# Side-chain recognition between a minibinder and a head-to-tail stopper

The target was a head-to-tail stopper from bacteria.

Target sequence: MTLGTDIAAALPQLRAEAESRMFETVLVGKFRDGIDPDTKDATRVLDAERYTGKGRIRWGSREVSNSQATGSPVAMQEPYLSVPFGTARFFTDDEVECSGSDDPMLVGRRFKIAGAAGGGQVTAYRYPLEELS

Starting binder sequence: SESPIEMADFILKELKNNSLKARPLVVKAILNKILGPEEVEISKKELREVKRIVAKNASPRGRRYGRKLFN

Structure prediction before any mutation:
Amino acid sequence: MTLGTDIAAALPQLRAEAESRMFETVLVGKFRDGIDPDTKDATRVLDAERYTGKGRIRWGSREVSNSQATGSPVAMQEPYLSVPFGTARFFTDDEVECSGSDDPMLVGRRFKIAGAAGGGQVTAYRYPLEELS
Amino acid sequence: SESPIEMADFILKELKNNSLKARPLVVKAILNKILGPEEVEISKKELREVKRIVAKNASPRGRRYGRKLFN
Repeated sequence: MTLGTDIAAALPQLRAEAESRMFETVLVGKFRDGIDPDTKDATRVLDAERYTGKGRIRWGSREVSNSQATGSPVAMQEPYLSVPFGTARFFTDDEVECSGSDDPMLVGRRFKIAGAAGGGQVTAYRYPLEELS
Repeated sequence: SESPIEMADFILKELKNNSLKARPLVVKAILNKILGPEEVEISKKELREVKRIVAKNASPRGRRYGRKLFN
């Protein structure tokens, strides 16, 4: 019983710390294919906005092994999005566009929500991502 | 042997309210290990302090759990 009570007491500070590491600006929403009426080029149209605000995009590393015994490459790192605890729910296949970051290589990259967040999302909401090509 | 959750609960029970004021720091270290460093980051200084707190205040079993849990 002690662990649950102690976690609840610590969560406000831990949530603030998680938010303090959110250096990306992201737009999350449902998109569809469309046509720019002026240029006639294919474009992506925002159908429903879920969220605009701060977030954190990182490549999570399950144990990454460069085992020389097998000669195998390391397991692929998978990207994830963290947003503040309490943010409205995102759905599988919602798209994520990074419009700002301290890491300029993230700016302009786009992803989709690849699944539901895993269990234990107590300091922030985290979603697995798949990068869009 | 015991799960990380069971070890953590044992340690926290041994540190009771009158043991120290660093209880939130111990919880932070526990969550870093249970949920992973992406969920909860902890500095080397903070982790050393948690290890010292457990070594100072826990029984031999609690100290063993602290070593298993916090490396």

All structures and binding outcomes described here were computed predictions, and none was measured in an experiment.

## The first helix and the acidic loop

The first mutant carried arginine in place of Ala8, which lay in the binder's first helix against target Leu3. The substitution was predicted to weaken binding relative to the starting design, which remained the template, the best design so far and the basis for the next mutant. No reliable bound arrangement emerged, but a long, charged side chain was probably ill suited to a spot where a methyl group had met a leucine.

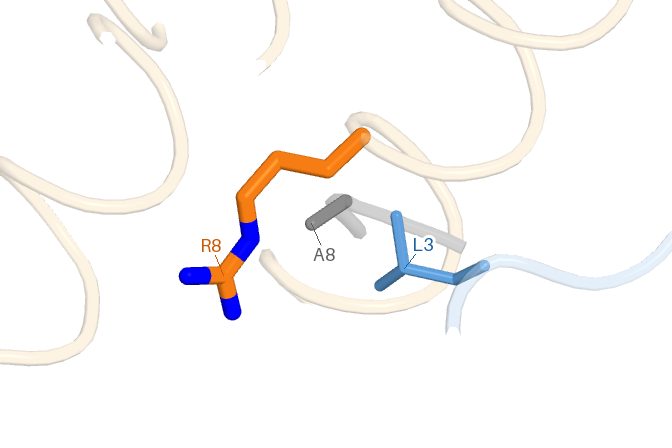
Arginine in place of binder Ala8 near target Leu3, with the old side chain gray, the new one orange and target residues blue. In every panel, a dashed line is a polar contact in that particular model; some don't hold up in repeat predictions, and the text doesn't count them.

Next came leucine in place of Glu39, a binder loop residue that hydrogen-bonded to target Val122 and Thr123 and formed a salt bridge with target Arg126. The computed verdict was strongly destabilizing for binding. The mutant could not be placed with confidence. Leucine has neither a charge nor side-chain hydrogen-bonding groups, so it presumably could not sustain this polar network.

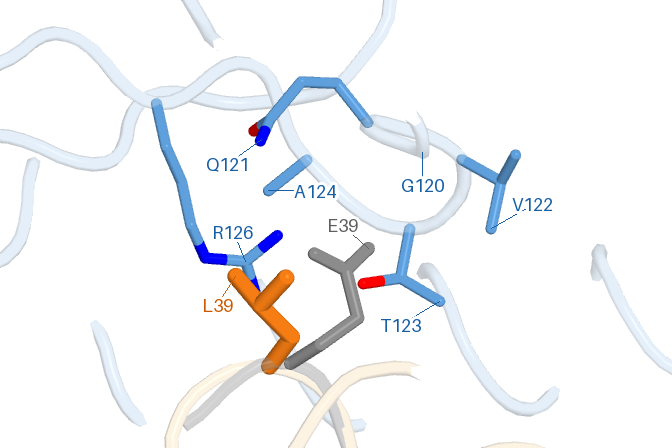
Leucine in place of binder Glu39, laid onto the template's pose beside target Val122, Thr123 and Arg126.

Farther along the loop, valine was put in place of Glu41, which lay against target Arg21 and formed salt bridges with both Arg21 and Arg56. In the prediction, this rendered the binder neither appreciably more nor less potent, and the template was kept. Valine preserved the packing on Arg21 without either bridge, suggesting that these charge pairs contributed little overall.

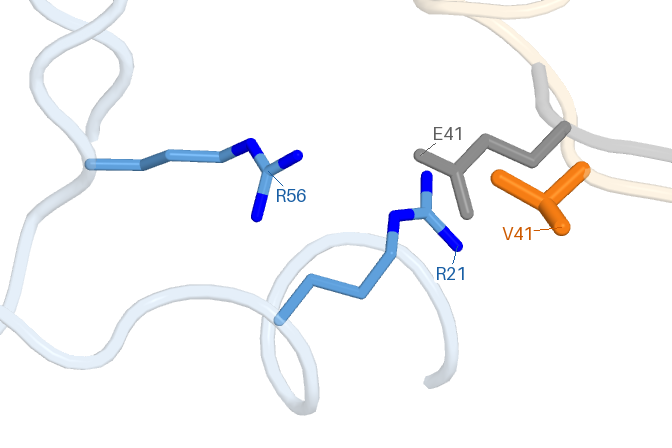
Valine in place of binder Glu41, with target Arg21 and Arg56.

Back in the first helix, a mutant had methionine in place of Leu12, which touched target Leu3 and Asp6. Introducing it was predicted to raise binding greatly, and this mutant became the template. Met12 packed only against Asp6, so the contacts did not explain the gain. Its flexible, unbranched chain may have let the helices settle together more easily.

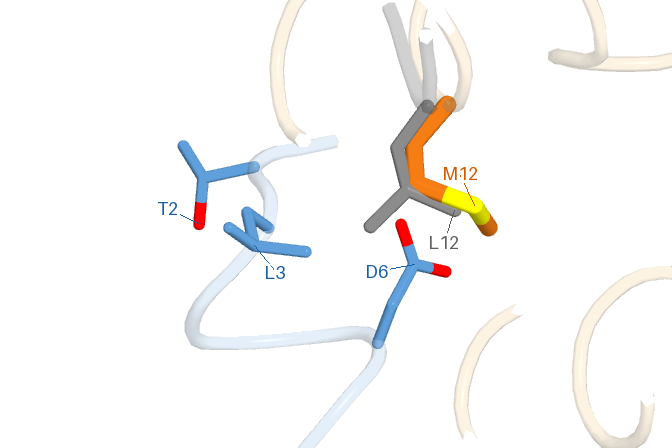
Methionine in place of binder Leu12, with target Thr2, Leu3 and Asp6.

On the Met12 template, tryptophan was tried in place of Asp9, another first-helix neighbor of target Leu3. It weakened modelled binding severely. The geometry of the complex became uncertain, possibly because the large indole ring found no room beside the target helix.

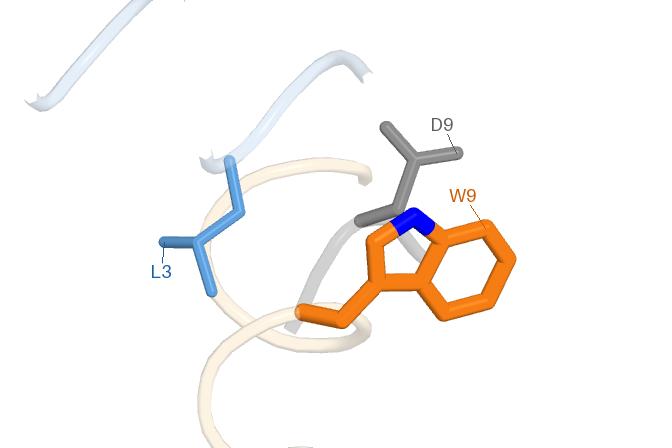
Tryptophan in place of binder Asp9, beside target Leu3.

Aspartate then stood in place of binder Glu39, which in this template packed against target Gly120 and Val122 while keeping its hydrogen bonds and salt bridge. The change was predicted to be destabilizing for binding. Asp39 still paired with target Arg126 and made hydrogen bonds through its own backbone, but the packing and the side-chain hydrogen bonds to target Val122 and Thr123 were gone. Charge alone was apparently insufficient without the reach of glutamate's extra methylene group.

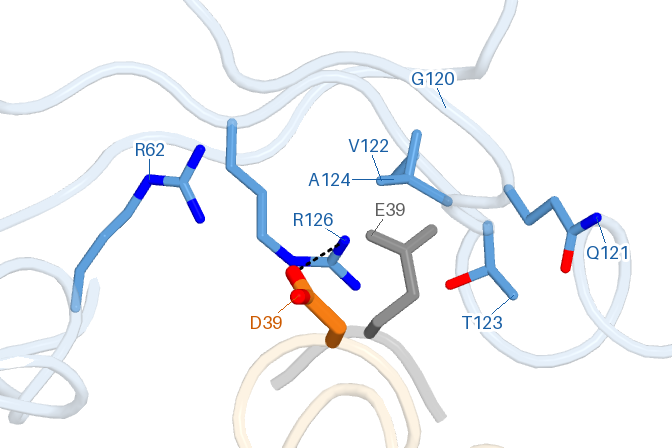
Aspartate in place of binder Glu39, with target Gly120, Val122, Thr123 and Arg126.

## The face of the second helix

In the binder's second helix, tryptophan was put in place of Val27, which nestled against Asp6, Ile7 and Ala10 of the target helix. This rendered the binder far less potent in the prediction. No dependable pose was found. A niche that fitted valine was probably too tight for a double ring.

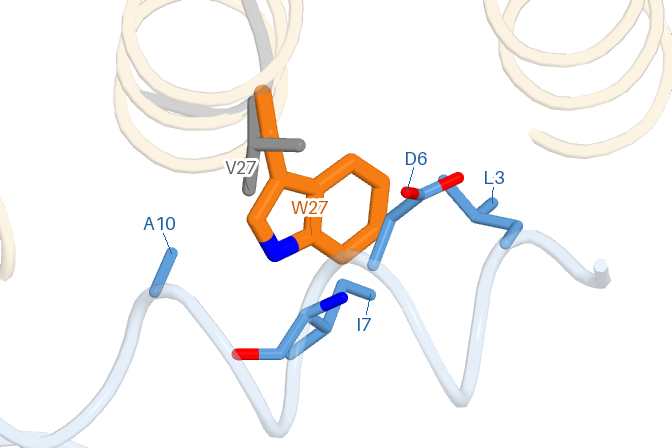
Tryptophan in place of binder Val27, laid onto the template's pose near target Asp6, Ile7 and Ala10.

One helical turn earlier, a mutant carried methionine in place of Arg23, the salt-bridge partner of target Asp6. Introducing it lowered computed binding sharply. Met23 made no lasting contact with the target, and binder Glu41 also lost its packing against target Arg21. The charge pair may therefore have helped position the binder as a whole.

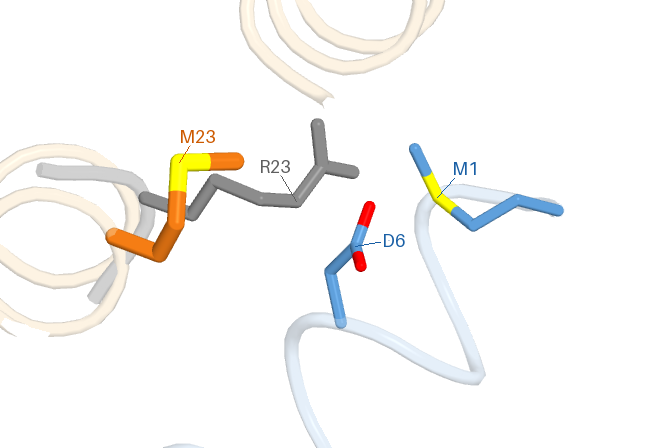
Methionine in place of binder Arg23, with target Met1 and Asp6.

Histidine was next tried in place of binder Lys28, which lay against target Leu14 and formed a salt bridge with target Glu17. The substitution was predicted to weaken binding greatly. The mutant's position on the target was unresolved, but histidine, shorter and mostly uncharged, was unlikely to reproduce lysine's pairing with the glutamate.

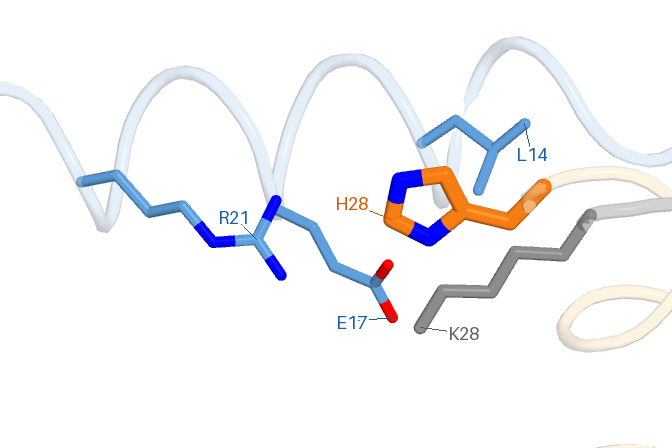
Histidine in place of binder Lys28, with target Leu14, Glu17 and Arg21.

Another mutant had valine in place of the same Lys28, opposite target Leu14 and Glu17. The modelled verdict was strongly destabilizing for binding, again without a trustworthy pose. Valine offered a hydrophobic surface but neither length nor charge, and its branching near the backbone may also have disfavored the helix.

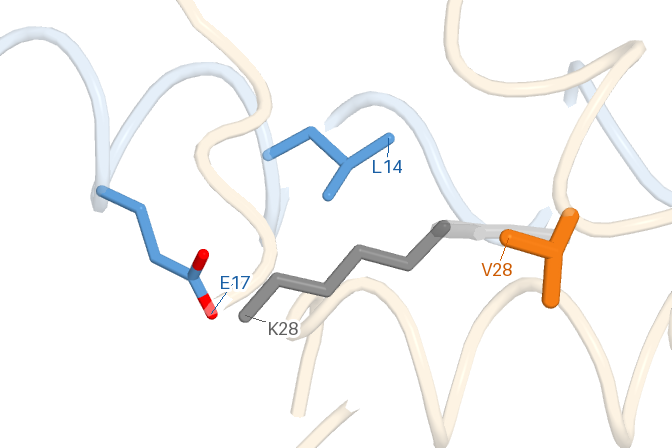
Valine in place of binder Lys28, laid onto the template's pose beside target Leu14 and Glu17.

## The target loop around Val122

Later in the binder's second helix, valine was put in place of Leu35, which rested on target Val122. This was predicted to render the binder less potent. Val35 touched target Gly120 instead, suggesting that the shorter chain could not reach the more substantial hydrophobic partner.

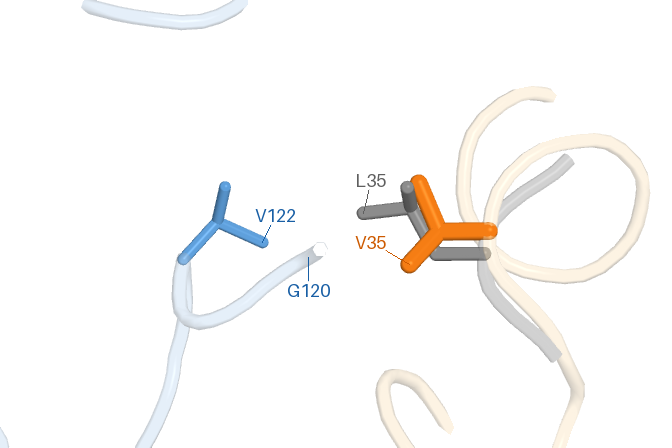
Valine in place of binder Leu35, with target Gly120 and Val122.

Arginine in place of binder Glu39 reversed the charge of the residue that engaged target Gly120, Val122, Thr123 and Arg126. Introducing it lowered predicted binding steeply. Arg39 packed on target Gly120 and hydrogen-bonded to the backbone of Gly119, and contacts shifted elsewhere. Binder Glu38 left target Tyr80, binder Glu41 traded target Arg21 for Arg126, binder Pro24 met target Gln13, and binder Lys28 approached the like charge of target Arg21. The loss of the carboxylate, compounded by repulsion from Arg126, plausibly drove the rearrangement.

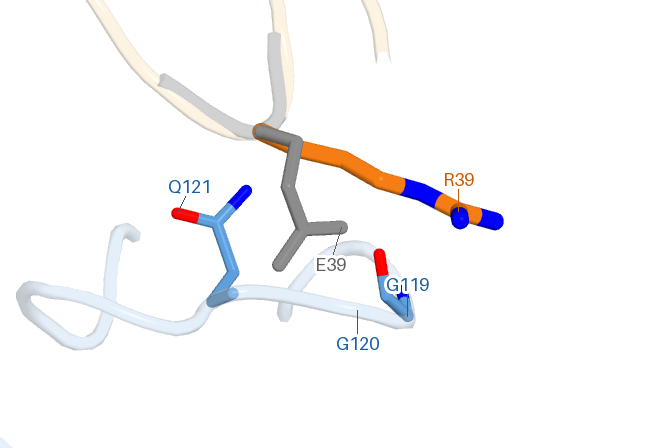
Arginine in place of binder Glu39 near target Gly119, Gly120 and Gln121, with the template laid onto the mutant's pose.

## Packing surfaces along both helices

In the binder's first helix, glutamate was tried in place of Asp9, which leaned on target Leu3. It had essentially no effect on computed binding and was not carried forward. Glu9 kept the same contact, so the site seemed to accommodate a slightly longer acid, although it had not accommodated tryptophan.

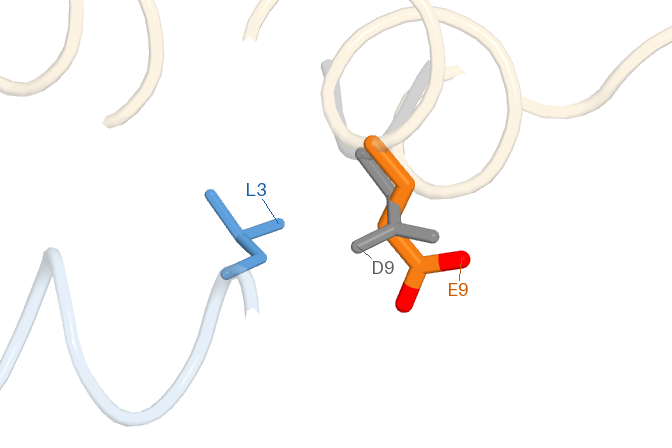
Glutamate in place of binder Asp9, beside target Leu3.

A second-helix mutant carried phenylalanine in place of Leu31, which packed against target Ile7. The predicted verdict was destabilizing for binding. The ring retained Ile7 and also reached target Leu11, Leu14 and Thr123, but binder Glu39 lost its hydrogen bond to the backbone of target Val122. The broader packing may have come at the expense of the neighboring polar network.

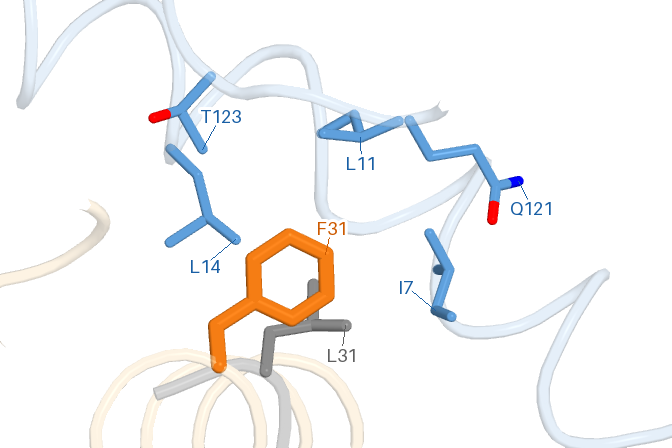
Phenylalanine in place of binder Leu31, with target Ile7, Leu11, Leu14 and Thr123.

Methionine followed in place of binder Leu35, the neighbor of target Val122. It left the binder about as potent as before in the prediction, and the template kept its leucine. Met35 still touched Val122, as valine had not, consistent with a need for reach more than for one exact shape.

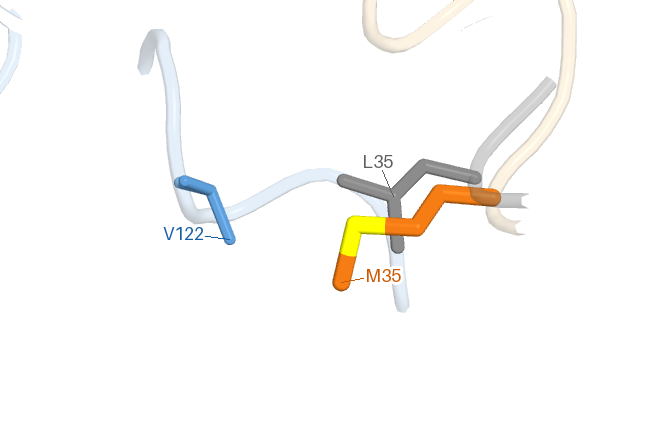
Methionine in place of binder Leu35, beside target Val122.

Isoleucine was then put in place of Pro24, a residue of the binder's second helix that had no persistent contact with the target. Introducing it was predicted to raise binding, and the mutant became the template. Ile24 packed against target Ala10, probably extending the hydrophobic patch formed by binder Val27. Removing proline may also have benefited the helix.

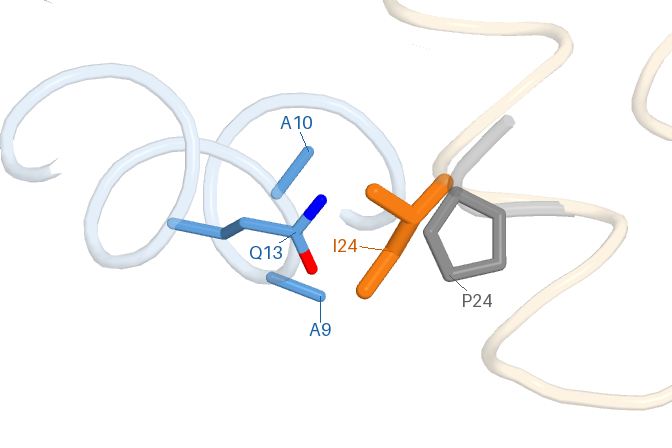
Isoleucine in place of binder Pro24, with target Ala9, Ala10 and Gln13.

On the template bearing Met12 and Ile24, arginine was tried in place of Lys28, still the partner of target Leu14 and Glu17. It weakened predicted binding, and lysine was retained. Arg28 kept both interactions, and binder Val40 gained a contact with Leu14, so the contacts did not account for the decline. The broader guanidinium group may have fitted less comfortably.

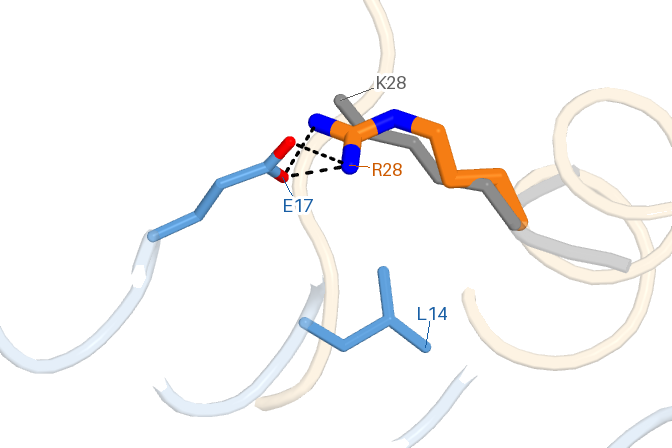
Arginine in place of binder Lys28, with target Leu14 and Glu17.

## The interface as a whole

The best design carried methionine in place of Leu12 and isoleucine in place of Pro24. It was predicted to bind far better than the starting design, with a confidently modelled interface.

Final binder sequence: SESPIEMADFIMKELKNNSLKARILVVKAILNKILGPEEVEISKKELREVKRIVAKNASPRGRRYGRKLFN

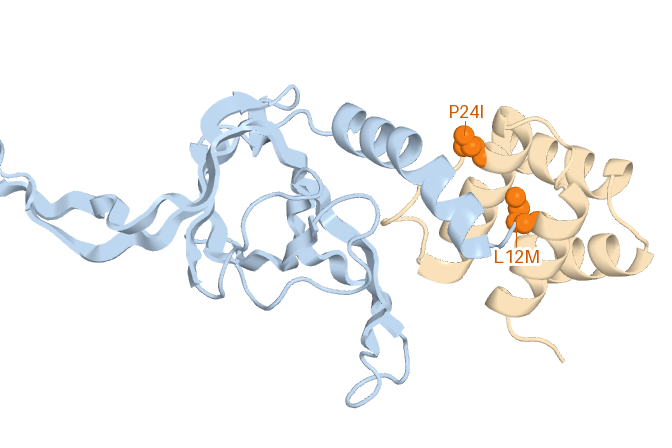
The final complex, with the target pale blue, the binder pale orange and the substituted binder side chains, Met12 and Ile24, as orange spheres.

Against the target helix, the predictions favored closely fitted nonpolar side chains on the binder: a small Ala8, a flexible Met12, and aliphatic Ile24, Val27 and Leu31. They also favored two positive charges, binder Arg23 opposite target Asp6 and binder Lys28 opposite target Glu17, where even arginine was a poorer match. At the target loop, they favored glutamate at binder position 39 over every alternative tried, apparently for both its charge and its length, and leucine or methionine at position 35.

The binder had some latitude at position 9, which accepted either acid, and at position 41, which accepted valine. The predictions disfavored arginine at position 8, bulky aromatics at positions 9, 27 and 31, shorter side chains at positions 35 and 39, and any loss of the matching charges at positions 23, 28 and 39.